How does a small helical protein grip a surface made mostly of loops, where oily side chains lie among charged ones? This site on bacterial phosphoglycerate kinase offers phenylalanines, tryptophans and a methionine, along with glutamates and a lysine that need water or polar partners.

Target sequence: MPSGLSFGSFGTVINERKDILMGLDMYAFTTAEAVEADVDFTPKTATELAYWRKHPNLHGWMEQLYRAKGGEAECFNCVNVALTAEDIDRLEADIRADALPFTEGFFFGESDGSEVEDDLTFITNARAALADGKTVFYSSWW

Starting binder: QENLIFDPKMTQQELLDMAYEFYKRGDYDYIIQVLDEMLRRLPDLPPERRRMFFRIIQKIYFMVQ

Every structure here, and every gain, loss or tie, is computed rather than measured. Each mutant is made from and compared with the reference, the best design so far, and its mutations carry forward only if it improves on that design.

## Mutant 1

In binder helix 3, R55 rests against target W141, while F62 touches target K18 and M22 and makes a backbone hydrogen bond to K18. What does R55I/F62Q do?

Result: Predicted binding is weaker. I55 finds no steady partner, Q62 keeps only the hydrogen bond, and binder M63 loses target M22. Lost packing is the likely cost, though either mutation could be responsible.

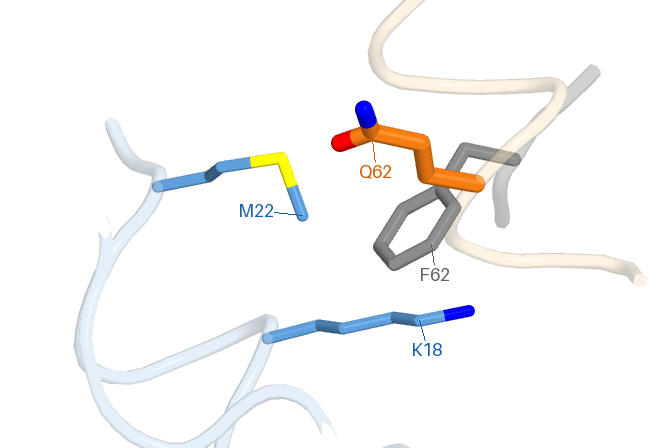
F62Q beside target K18 and M22, with the old side chain gray, the new one orange and target residues blue. Only one of the repeated predictions is pictured each time, with dashes for its possible hydrogen bonds; the text goes by what most predictions agree on, which may be fewer bonds.

## Mutant 2

Binder F62 lies against a lysine, target K18. How does an opposite charge, F62D, fare?

Result: The mutant is predicted to bind more weakly. D62 makes no lasting contact, suggesting that this spot suits a ring covering target M22 and the lysine's hydrocarbon stem.

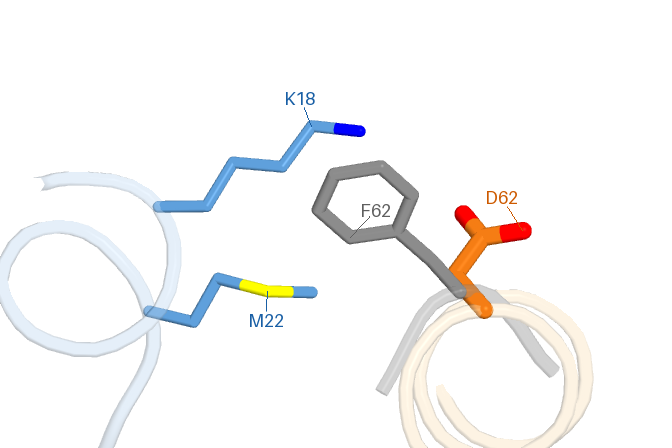
F62D beside target K18 and M22.

## Mutant 3

Binder L16, in helix 1, touches target F106 and W142; I60, in helix 3, touches target F106 and F107. What if L16Y/I60Y meets these rings with more rings?

Result: Predicted binding is much weaker, and no reliable bound structure emerges. The tyrosines may be too bulky or polar, but their effects cannot be separated.

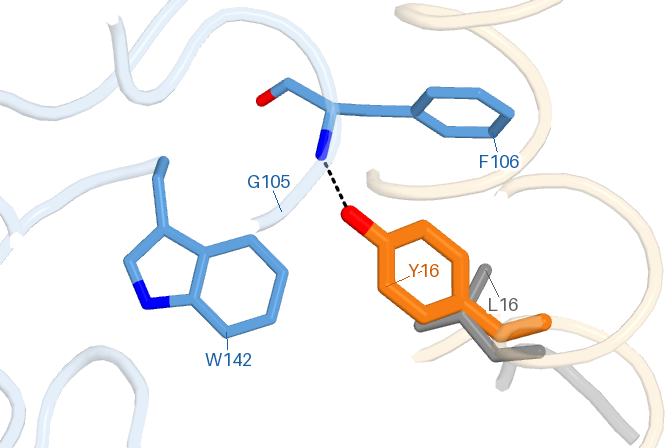
L16Y with target G105, F106 and W142.

## Mutant 4

In helix 3, binder M52 meets target C75 and N77, and I60 meets the two target phenylalanines. How does the all-hydrophobic exchange M52V/I60M do?

Result: Far weaker binding is predicted, with the binder's placement uncertain. No dependable contacts explain the drop.

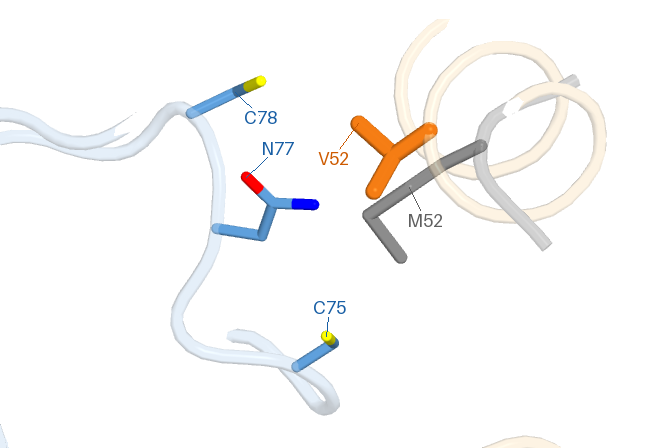
M52V with target C75, N77 and C78.

## Mutant 5

Binder Q13, early in helix 1, lies against target E74 and hydrogen-bonds to it through the backbone. What follows from Q13L?

Result: Predicted binding weakens. L13 keeps both interactions, and binder M63 and Q65 gain backbone hydrogen bonds to target K18, so the contacts do not explain the loss.

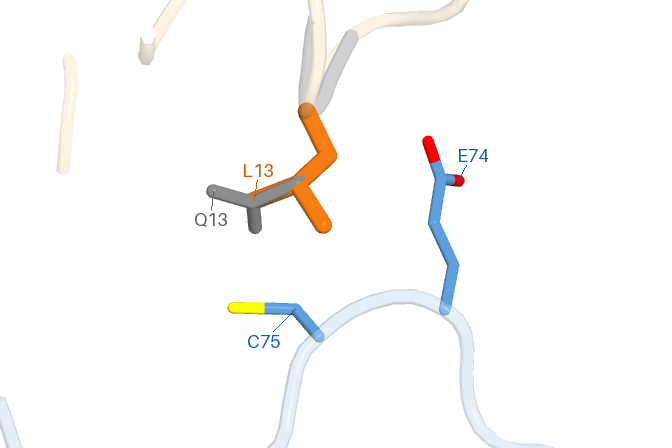
Q13L near target E74 and C75, with the old binder laid onto the new pose.

## Mutant 6

Binder Y20, in helix 1, spans target E104, G105 and F106; K59, in helix 3, lies along target M22 and F107. What happens when Y20F/K59E removes a hydroxyl and reverses a charge?

Result: Modelled binding is weaker. F20 keeps its partners, but E59 loses target M22, and binder F62 leaves both K18 and M22. This points toward K59E without isolating it.

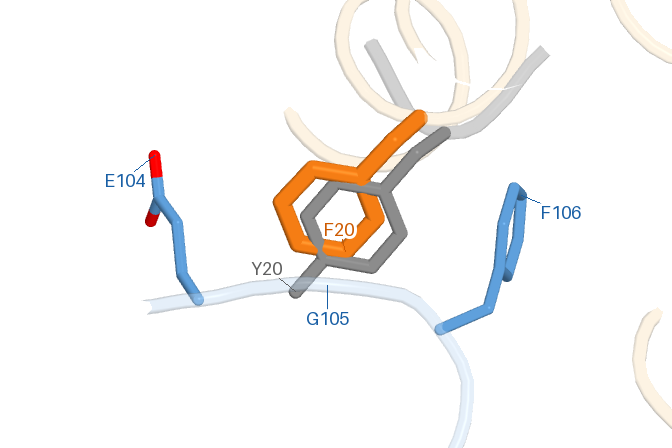
Y20F beside target E104, G105 and F106.

## Mutant 7

What if Y20M replaces the ring covering target E104, G105 and F106 with a flexible chain?

Result: Weaker binding is predicted. M20 reaches G105 and F106 but not E104, so a broad ring probably covers this loop better.

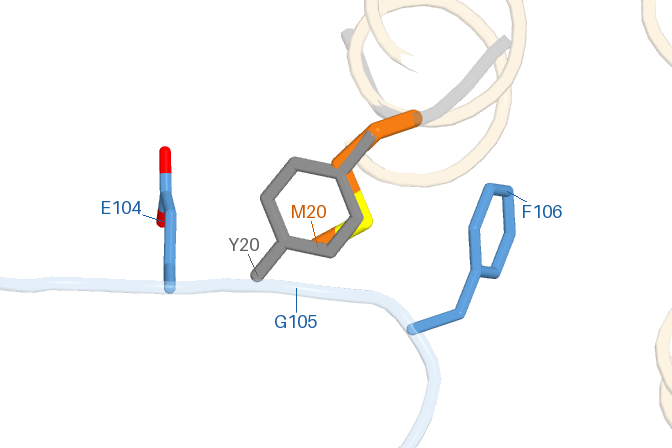
Y20M beside target E104, G105 and F106.

## Mutant 8

Binder F53, in helix 3, sits against target E74 and C75. What comes of placing a positive charge near that glutamate with F53R?

Result: Predicted binding is weaker. R53 only grazes both residues, and binder M52 loses C75, although binder M63 and Q65 gain backbone hydrogen bonds to target K18. Arginine apparently gives up packing without earning a salt bridge.

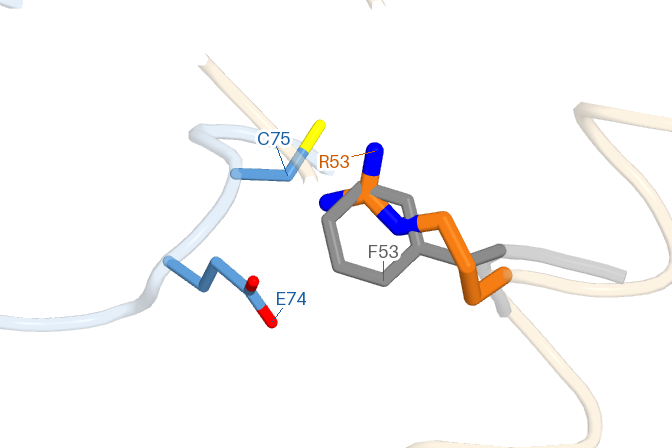
F53R beside target E74 and C75.

## Mutant 9

Binder I56 touches target W142 from the middle of helix 3. What does I56P do?

Result: Binding is predicted to be much weaker, and no trustworthy pose is found. Proline lacks the backbone hydrogen donor that a helix uses, so it probably distorts this one.

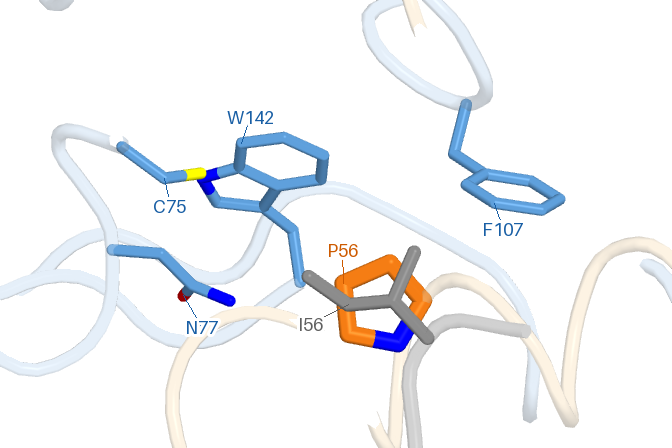
I56P with target C75, N77, F107 and W142.

## Mutant 10

Binder K59 contacts the nonpolar target residues M22 and F107. How does a short hydrophobic replacement, K59V, compare?

Result: Predicted binding is far weaker, and the binder cannot be placed with confidence. Valine's modest helix preference or the missing charge may contribute.

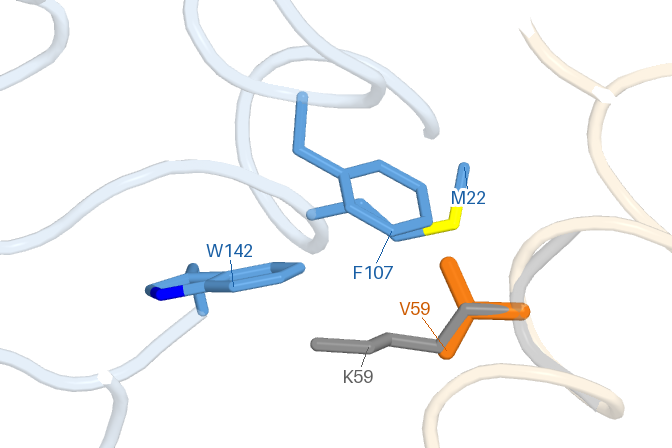
K59V near target M22, F107 and W142, with the mutant laid onto the earlier design's pose.

## Mutant 11

Binder R55 and I56 touch target W141 and W142, respectively. What would you expect from R55I/I56Y?

Result: The prediction is weaker binding. Y56 touches target F106, F107 and W142 and hydrogen-bonds to the F106 backbone, but I55 has no steady contact and binder M63 loses target M22. Both losses also accompany R55I in mutant 1, making it a suspect, though an unproven one.

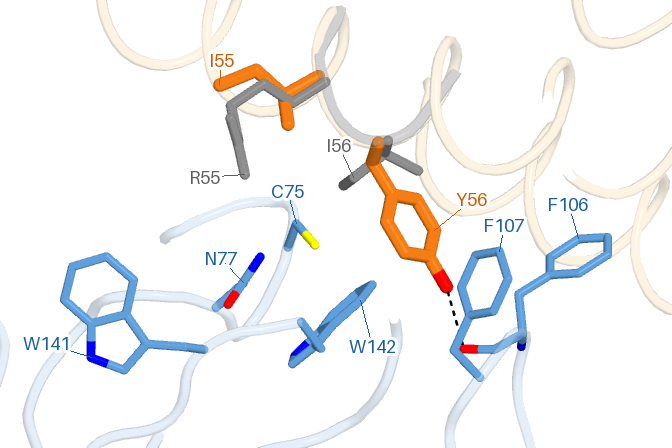
R55I/I56Y with target C75, N77, F106, F107, W141 and W142.

## Mutant 12

Binder Q12, in helix 1, makes a backbone hydrogen bond to target E74. Does shortening it with Q12N matter?

Result: Predicted binding is essentially unchanged, so the reference stays. N12 keeps the bond and also rests against E74. Binder Q13 gains contact with target C75, and binder R49 bonds to the target backbone at C75 and N77. Binder T11 loses its hydrogen bond to E74, perhaps offsetting these gains.

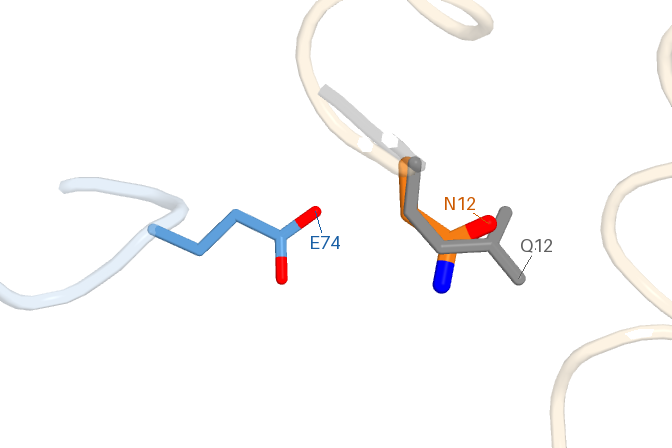
Q12N beside target E74.

## Mutant 13

Binder Q12 bonds to target E74, and K59 lies on target M22 and F107. What does Q12F/K59V bring?

Result: Computed binding is much weaker. Both new residues keep those contacts, and binder I56 gains target F107. However, binder F53 loses E74, and F62 loses M22 and its hydrogen bond to target K18. Given mutant 10, K59V is the likely cause.

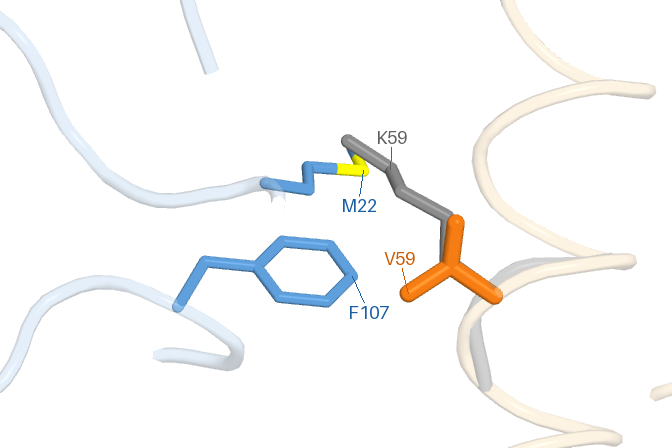
K59V near target M22 and F107, with the old binder laid onto the new pose.

## Mutant 14

Binder L16 nestles against target F106 and W142. How does an unbranched chain, L16M, perform?

Result: Predicted binding is stronger, and this mutant becomes the reference. M16 has the same partners, so the contacts alone give no reason. Its flexible, polarizable side chain may fit the rings more closely.

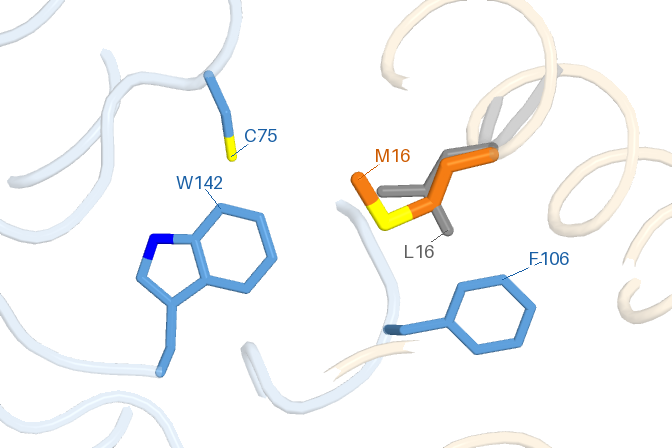
L16M with target C75, F106 and W142.

## Mutant 15

Binder I5, in a loop, has no steady target contact, while R49, in helix 3, forms a salt bridge with target E74. What does I5E/R49Q do?

Result: Stronger binding is predicted, and both mutations join L16M in the reference. E5 makes no lasting contact and Q49 only brushes E74. The contacts do not explain the gain, and neither mutation can be credited alone.

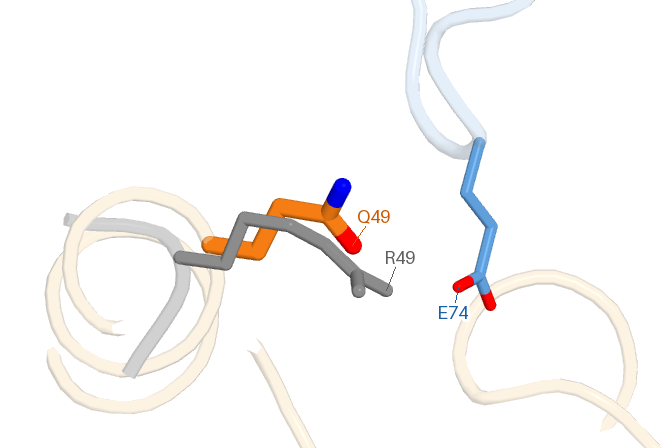
R49Q beside target E74.

## Mutant 16

Binder M16 touches target F106 and W142, and F53 touches target E74 and C75. What if M16L/F53W restores the leucine and enlarges the ring?

Result: Predicted binding holds about level, and neither mutation is kept. L16 retains both partners, while W53 touches only C75. Since leucine was the poorer choice earlier, tryptophan may compensate, but it is not tested alone.

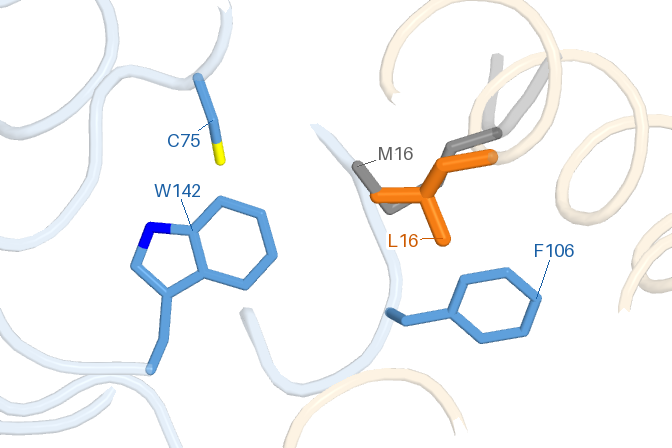
M16L with target C75, F106 and W142.

## Mutant 17

Binder M52 rests on target C75 and N77. What does M52V do by itself?

Result: There is little change in predicted binding, so M52 stays. V52 keeps both contacts, and binder R55 gains a hydrogen bond to the backbone of target W142. This suggests that I60M drove the loss in mutant 4, although the reference has since changed.

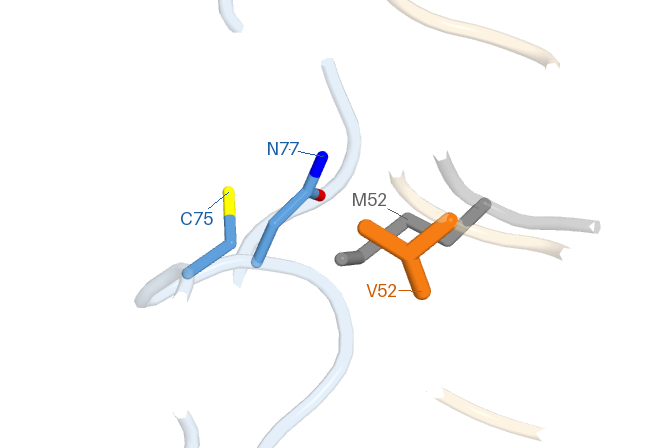
M52V beside target C75 and N77.

## What does this target want?

The best design is mutant 15, carrying I5E/L16M/R49Q. Its predicted binding is much stronger than the starting binder's, and its interface is modelled with confidence.

Final binder: QENLEFDPKMTQQELMDMAYEFYKRGDYDYIIQVLDEMLRRLPDLPPEQRRMFFRIIQKIYFMVQ

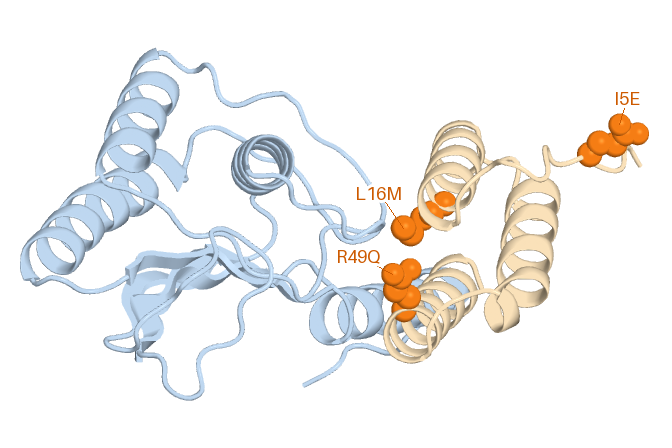
The final complex, with the target pale blue, the binder pale orange and side chains that differ from the start as orange spheres.

The predictions favor a hydrophobic face over target F106, F107 and W142, built from binder M16, Y20, I56, I60 and M63, with A19 and Y23 alongside. Methionine is preferred to leucine at 16, and tyrosine to methionine at 20. Near target M22, they favor a long lysine at binder position 59 and an aromatic ring at 62.

Around target E74 and C75, they favor hydrogen bonds from binder positions 11 to 13, glutamine over leucine at 13, and a ring at 53. Position 52 accepts methionine or valine. Binder K24 keeps a salt bridge to target E104, whereas the one from R49 is dispensable, at least alongside I5E.

The predictions argue against proline at 56, valine at 59 and, less certainly, replacing R55 or I60. They also disfavor trading the rings at 53 and 62 for charges, even with an opposite charge nearby on the target.